# Nanobody design against a ubiquitin-like domain

Target, a metazoan ubiquitin-like domain-containing protein: MPKVKLHYTLEGDTSVIATLSANISKMEFIFRGLPGAPENYKPTKLETADGSPITDYSLPPPDTVYVVGIKV

Starting nanobody (both chains numbered sequentially): QVQLVESGGGSVQAGGSLRLSCVASGDISSIQAMGWFRQAPGKEREGVAALLVGSGNTYYADSVKGRFTVSLDNAKNTVYLQMNSLKPEDTALYYCAALALVPYGGGTYVLETYWGQGTQVTVSA

Here is the predicted structure of the unmutated complex.
Amino acid sequence: MPKVKLHYTLEGDTSVIATLSANISKMEFIFRGLPGAPENYKPTKLETADGSPITDYSLPPPDTVYVVGIKV
Amino acid sequence: QVQLVESGGGSVQAGGSLRLSCVASGDISSIQAMGWFRQAPGKEREGVAALLVGSGNTYYADSVKGRFTVSLDNAKNTVYLQMNSLKPEDTALYYCAALALVPYGGGTYVLETYWGQGTQVTVSA
């Protein structure tokens, strides 16, 4: 099972506020069961490293995923 | 807010069939995906099946492919899991899940995942 590196960011900011590498099942990926999320954080979207939206879950996740969100 | 209520669990002999139902209510227009997870005692929760609402695309765990089918009845806001050729290894508490894109204020939307309470499936040899 491939590892995915998760970078957590905030909307409008390219700075990474948390990082974790984990093996993530496809179903956990679809339903946003993503480990290592910061406290008081809600995701708004997932992107590839080049900023493309991740919306096609028939493909394996890329090696690096940017989780974009907001502090709540 | 989205509420999810599962039903249809029960006991069945190996080789049998069951159909689970999950009725969604509340802010259901925001739902992007619905699916099923399961957890057996002493094991980690695992994903079983998922359906993306917009595309209708479905995804299955390898252990259930060809035996289980996820489907959606939009008129009833109900996702189903048809489980055929059941095995003792399928014994678990089955949870419905929904991924929703919900408003958070100021024109911002967030992704929220909602879970049901679960329905027990027991398959005896």
């Amino acid at each position: 099972m491939p590892k995915v590196k998760l970078h957590y960011t905030l909307e409008g900011d390219t700075s990474v506020i948390a990082t974790l590498s984990a093996n993530i099942s496809k179903m956990e990926f679809i339903f946003r069961g993503l480990p290592g999320a910061p406290e008081n954080y809600k995701p708004t979207k997932l992107e590839t490293a080049d900023g493309s939206p991740i919306t096609d879950y028939s493909l394996p996740p890329p090696d690096t995923v940017y989780v974009v969100g907001i502090k709540v | 807010q989205v509420q999810l209520v599962e039903s249809g669990g029960g006991s069945v002999q190996a080789g049998g069939s069951l159909r689970l139902s999950c009725v969604a209510s509340g802010d259901i227009s925001s739902i992007q995906a619905m699916g099923w997870f399961r957890q057996a005692p002493g094991k980690e929760r695992e994903g079983v099946a998922a359906l993306l609402v917009g595309s209708g695309n479905t995804y299955y765990a390898d252990s259930v492919k060809g035996r289980f089918t996820v489907s959606l009845d939009n008129a009833k806001n109900t996702v189903y899991l048809q489980m055929n050729s059941l095995k003792p290894e399928d014994t678990a508490l089955y949870y419905c899940a929904a991924l929703a894109l919900v408003p958070y204020g100021g024109g911002t939307y967030v992704l929220e995942t909602y879970w049901g309470q679960g329905t027990q499936v027991t398959v005896s040899a």

All structures and outcomes here are computed predictions, and none has been confirmed by experiment.

## Candidate 1

E112→R leaves the binder's predicted hold on the target looser than that of the starting design. E112, in CDR3, forms a salt bridge with target K42. Arginine would put like charges together, a likely reason that no reliable pose emerges. E112 stays.

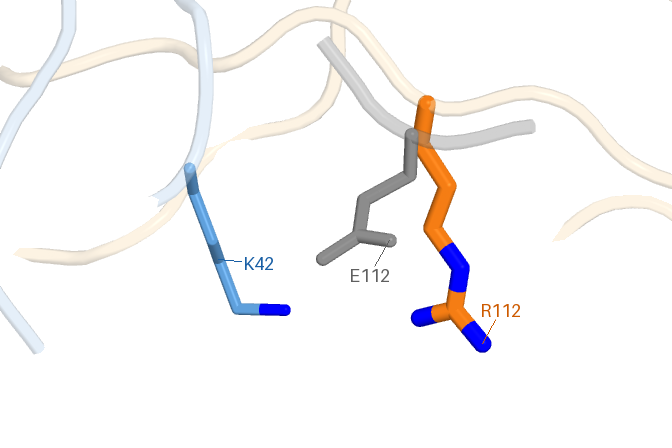
E112→R beside target K42, with the old side chain gray, the new one orange and target residues blue. Only one of the repeated predictions is pictured each time, with dashes for its possible hydrogen bonds; a bond that most other predictions lack is treated as absent in the text.

## Candidate 2

Should Y59→R and T108→S be adopted, the target is expected to be held more weakly. Y59 in CDR2 lies against target K26, M27, I30, Y57 and S58, while T108 in CDR3 touches target I70. Arginine may be repelled by K26, and serine lacks threonine's methyl group, but the pose is too uncertain to tell what matters. Neither is kept.

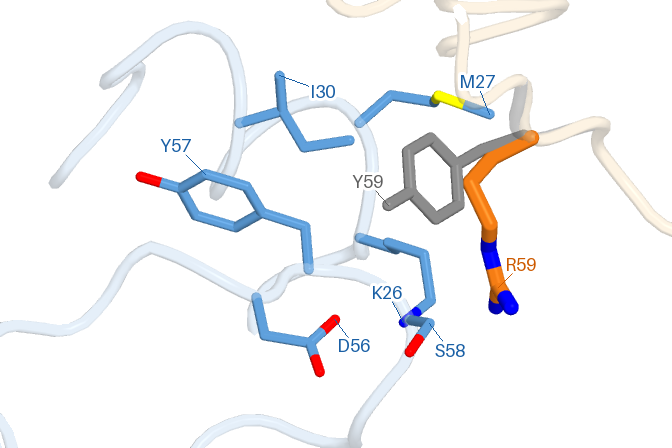
Y59→R laid onto the earlier design's pose, near target K26, M27, I30, Y57 and S58.

## Candidate 3

The Y59→F mutant has roughly preserved binding in the prediction. Without the hydroxyl, the ring meets only target K26 and S58. The binder also loses the salt bridge from framework R45 to target E28 and the contact of L111 with target R32. These interactions seem dispensable, but with no gain the starting design stays.

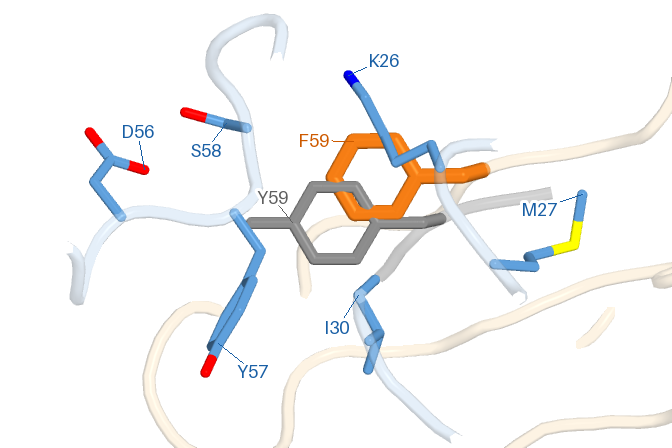
Y59→F with target K26, M27, I30, Y57 and S58.

## Candidate 4

For Y109→R with L111→W, both in CDR3, predicted binding improves. Position 109 only grazes target T44 with either side chain. W111 retains leucine's packing against target R32, P43 and T44 and its backbone hydrogen bond with P43, and adds a hydrogen bond to the T44 backbone.

Tryptophan's broad ring and hydrogen-bond donor plausibly suit this partly polar patch, though the swaps are not separated here. The pair becomes the best design so far, despite binder Y59, T108 and T113 losing their packing against target Y57, I70 and F31, respectively.

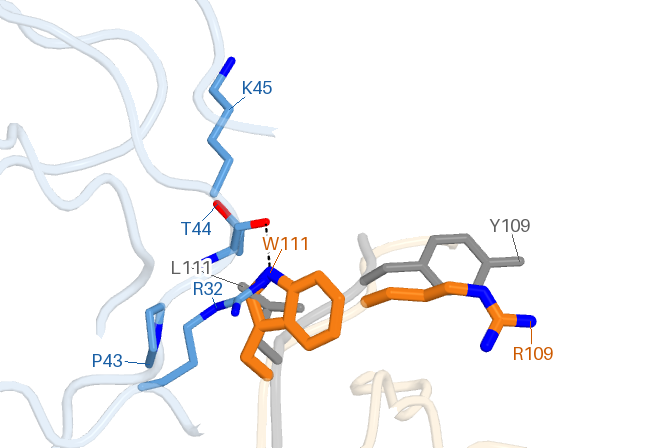
L111→W and Y109→R with target R32, P43, T44 and K45.

## Candidate 5

With G35→S and Y59→H, the binder is predicted to bind less avidly. Serine brings CDR1 position 35 from a faint touch to direct contact with target F31, while histidine keeps target S58 but loses K26 and I30. Binder A50 loses F31, framework F37 loses target M27, and T113 trades its hydrogen bond to the F31 backbone for packing. Even a small side chain at 35 may disturb the seating of F31, although histidine could also be responsible. Both are dropped.

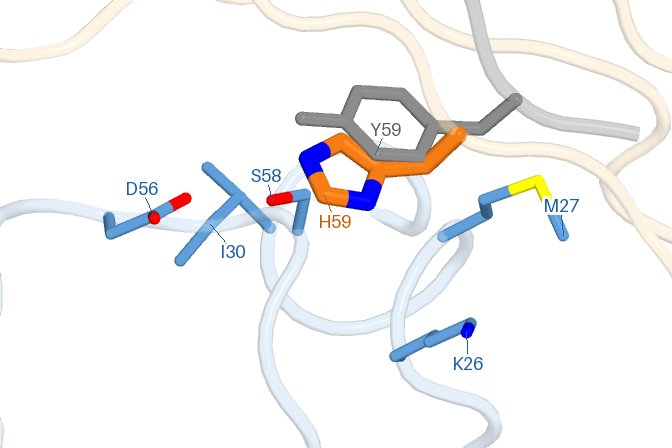
Y59→H with target K26, M27, I30 and S58.

## Candidate 6

A33→L with A50→L loosens the predicted hold relative to the best design so far. Both alanines, in CDR1 and CDR2, rest against target F31. L33 meets target Y57 instead, while L50 touches M27 and F31. CDR2 gains contacts with target D56, but binder L99 and W111 both lose target R32. The added bulk seems to shift the target out of its seat, and the alanines remain.

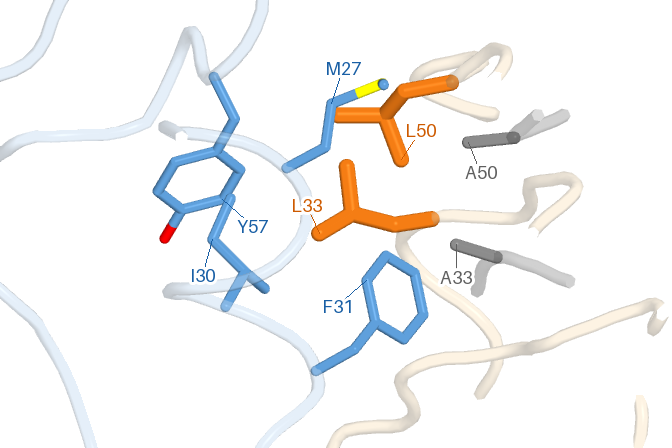
A33→L and A50→L with target M27, I30, F31 and Y57.

## Candidate 7

Should G35→Y and T108→D be adopted, the target is predicted to be held far more weakly. No dependable pose is found. Tyrosine probably crowds target F31, which glycine only brushes, and aspartate puts a charge near the hydrophobic target I70. Either could contribute, and neither is kept.

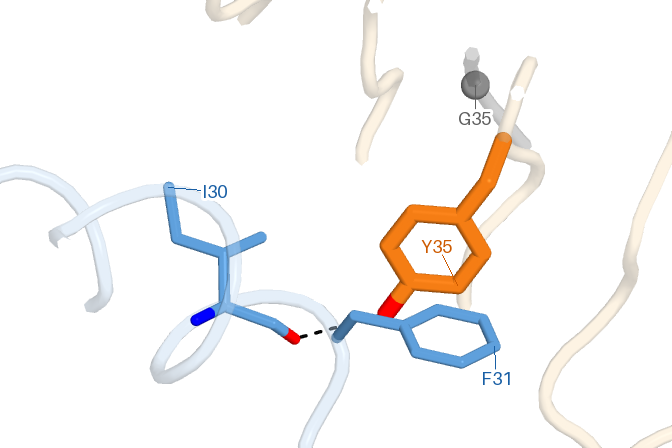
G35→Y with target I30 and F31.

## Candidate 8

In the Y59→S, V110→I mutant, computed binding is about preserved. Serine makes only glancing contact with target K26, M27 and I30, but binder L52 now packs against I30, Y57 and S58, perhaps compensating for the missing ring. In CDR3, I110 meets target K42 and I70 just as valine does. The best design so far is unchanged.

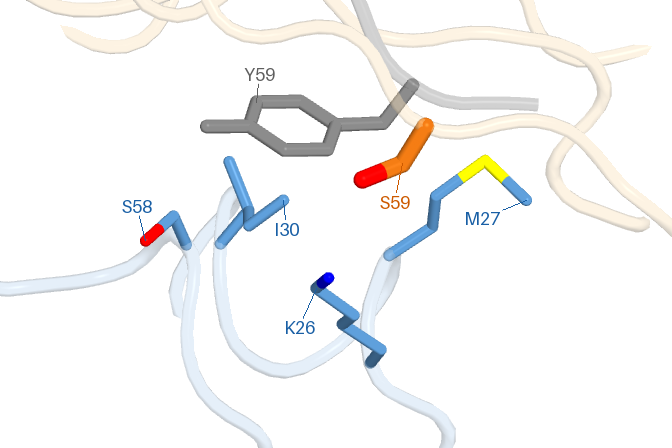
Y59→S with target K26, M27, I30 and S58.

## Candidate 9

For G35→E with A98→T, predicted binding deteriorates sharply. G35 and the CDR3 residue A98 both sit at the fringe of target F31, and the model cannot place the variant with confidence. Burying glutamate beside an aromatic ring would be costly, and branched threonine could add crowding. Both are discarded.

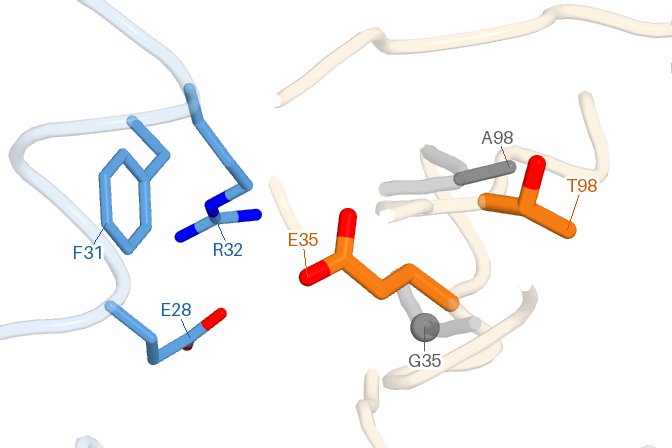
G35→E and A98→T with target E28, F31 and R32.

## Candidate 10

With A33→M and Y59→V, the binder is expected to bind much as before. Methionine keeps target F31 and reaches I30 and Y57, while valine covers target K26, M27 and I30 but gives up S58. Position 33 can thus accept a longer side chain, perhaps because methionine is flexible enough to bend around F31. Neither swap is carried forward.

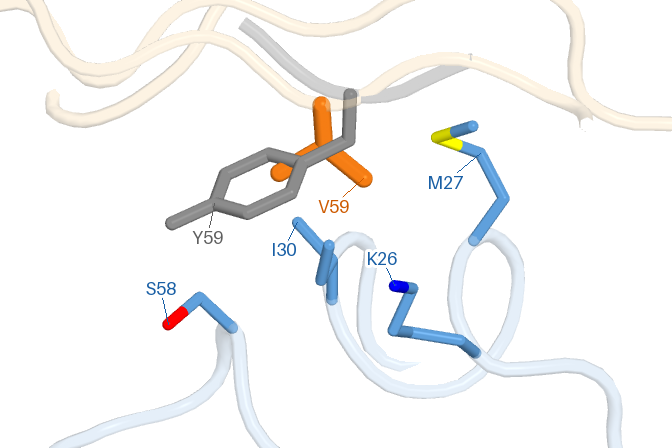
Y59→V with target K26, M27, I30 and S58.

## Candidate 11

S30→R leaves the predicted hold about as it was. This CDR1 position has no lasting contact with the target as either serine or arginine. Binder T108 regains target I70, without evident benefit, and the swap is set aside.

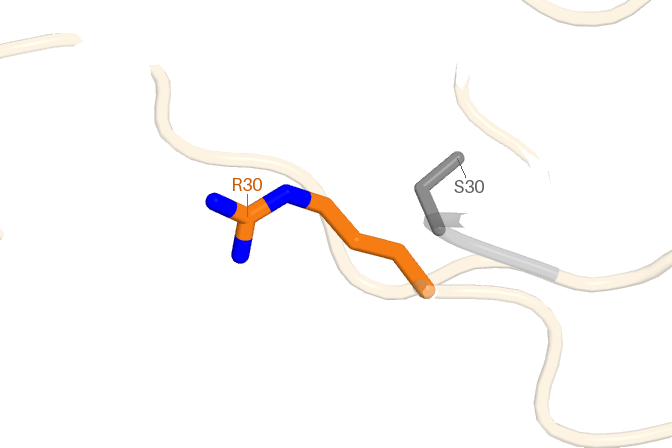
S30→R, with no target residue close enough to draw.

## Candidate 12

Should S30→R and L101→N be adopted together, the target is predicted to be held more tightly. Neither position touches it consistently, before or after. Since S30→R alone is neutral, the gain points to L101→N in CDR3, by itself or in combination. The contacts do not explain it, as the restored touch of T108 on target I70 also appears in candidate 11. Both swaps enter the best design so far.

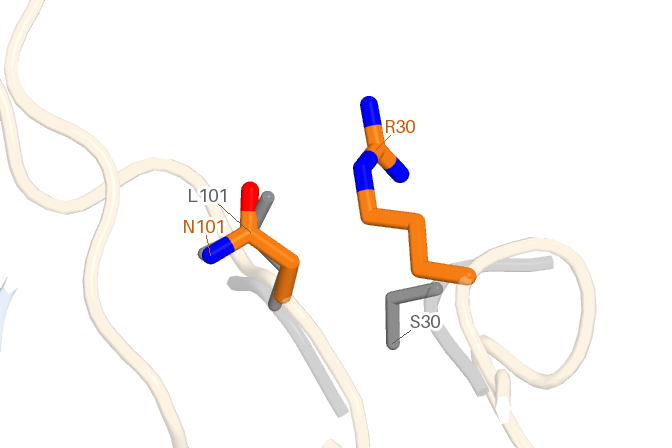
S30→R and L101→N, with no target residue close enough to draw.

## Candidate 13

The L99→G mutant shows enhanced binding in the prediction. Leucine at this CDR3 position packs against target F31 and R32, whereas glycine hardly reaches F31. Binder W111 now packs against F31 and hydrogen-bonds to its backbone, giving up side-chain packing with target P43. Binder A50 and Y104 lose target F31 and K42, respectively. Removing the leucine appears to make room for the tryptophan to settle against F31. G99 is carried forward.

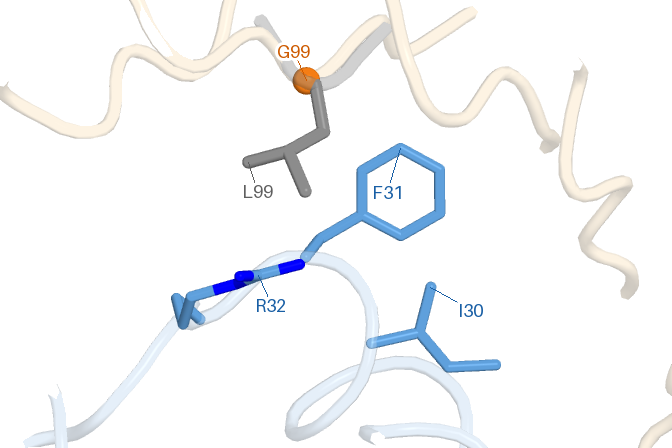
L99→G with target I30, F31 and R32.

## Candidate 14

For A50→P with G99→R, predicted binding deteriorates greatly, and no trustworthy pose results. A50 touches target M27, and proline there could distort the binder's strand. Arginine would refill the space beside target F31 and bring positive charge near target R32. Their effects cannot be separated, and both are rejected.

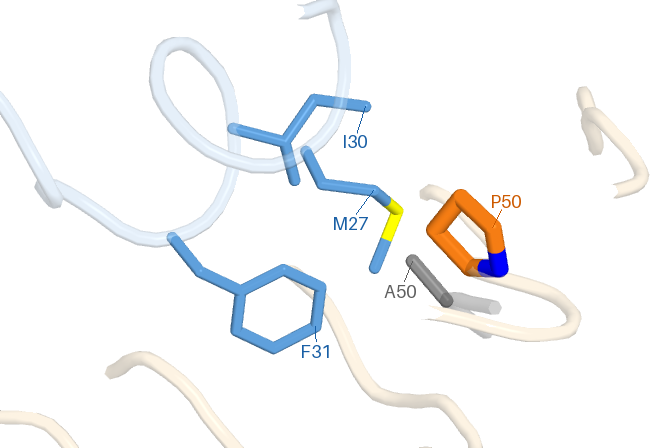
A50→P with target M27, I30 and F31.

## Candidate 15

With R109→Y, which restores the starting residue, the binder is predicted to bind about as avidly as before. Either side chain only skims target P43 and T44. This suggests that L111→W supplies the gain in candidate 4, although other positions have changed since. R109 stays.

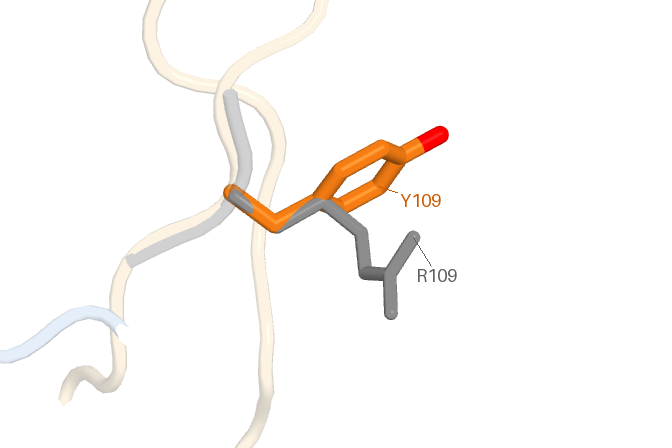
R109→Y, with no target residue close enough to draw.

## Candidate 16

G99→R with W111→Y leaves the predicted hold far looser. R99 packs against target F31 and R32 and hydrogen-bonds to the I30 backbone, but sits close to the like charge of R32. Y111 keeps the backbone bond with target P43, hydrogen-bonds to R32 and packs along P43, T44 and K45, yet loses tryptophan's packing and hydrogen bond with F31. Charge repulsion, the loss at F31, or both probably outweigh the new contacts. Neither swap is kept.

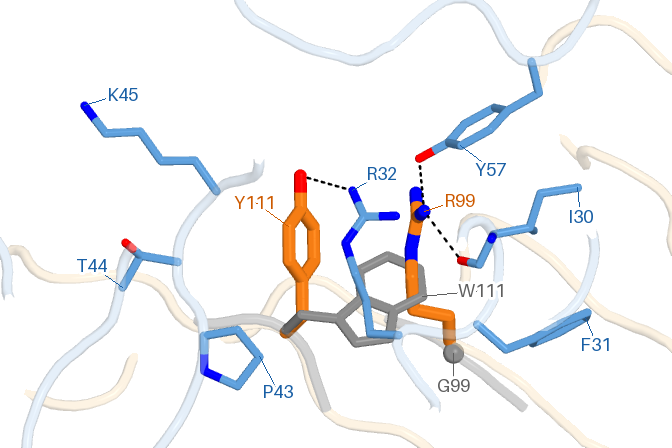
G99→R and W111→Y with target I30, F31, R32, P43, T44 and K45.

## The final design

The best design overall is candidate 13, carrying S30→R, L99→G, L101→N, Y109→R and L111→W. It has a confidently modelled interface and is predicted to bind far better than the starting nanobody.

Final sequence: QVQLVESGGGSVQAGGSLRLSCVASGDISRIQAMGWFRQAPGKEREGVAALLVGSGNTYYADSVKGRFTVSLDNAKNTVYLQMNSLKPEDTALYYCAAGANVPYGGGTRVWETYWGQGTQVTVSA

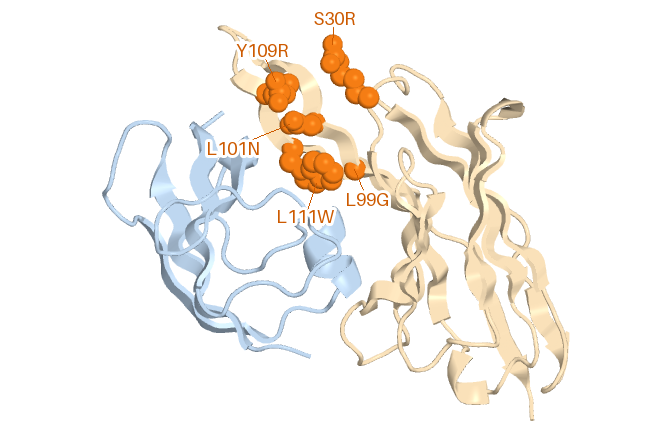
The whole final complex, with the target pale blue, the binder pale orange and side chains that differ from the start as orange spheres.

## What this target wants

The predictions favor a roomy, nonpolar seat for F31 on the target's helix, formed by binder A33, F37, A97 and W111. Tryptophan suits position 111 because it can both pack against F31 and hydrogen-bond to its backbone, which T113 also engages. Glycine is preferred at 99, apparently to leave room, and G35 and A50 are best left as they are.

Along the target's strands, the predictions favor an acidic residue at binder 112 opposite K42, a backbone hydrogen bond from 111 to P43, and valine or isoleucine at 110 against K42 and I70. Binder Y104 and T108 add packing around I70. Positions 59 and 109 are more forgiving, with tyrosine, phenylalanine, valine and serine all tolerated at 59 in the combinations tried. Asparagine at 101, alongside R30, is favored for reasons the contacts do not reveal.

The clearest thing to avoid is a positive charge at 112. Variants with any side chain tried at 35, arginine at 59 or 99, proline at 50, or leucines at both 33 and 50 also have weaker predicted binding, though each involves paired swaps. Around F31, the predictions reward a good fit over added contacts.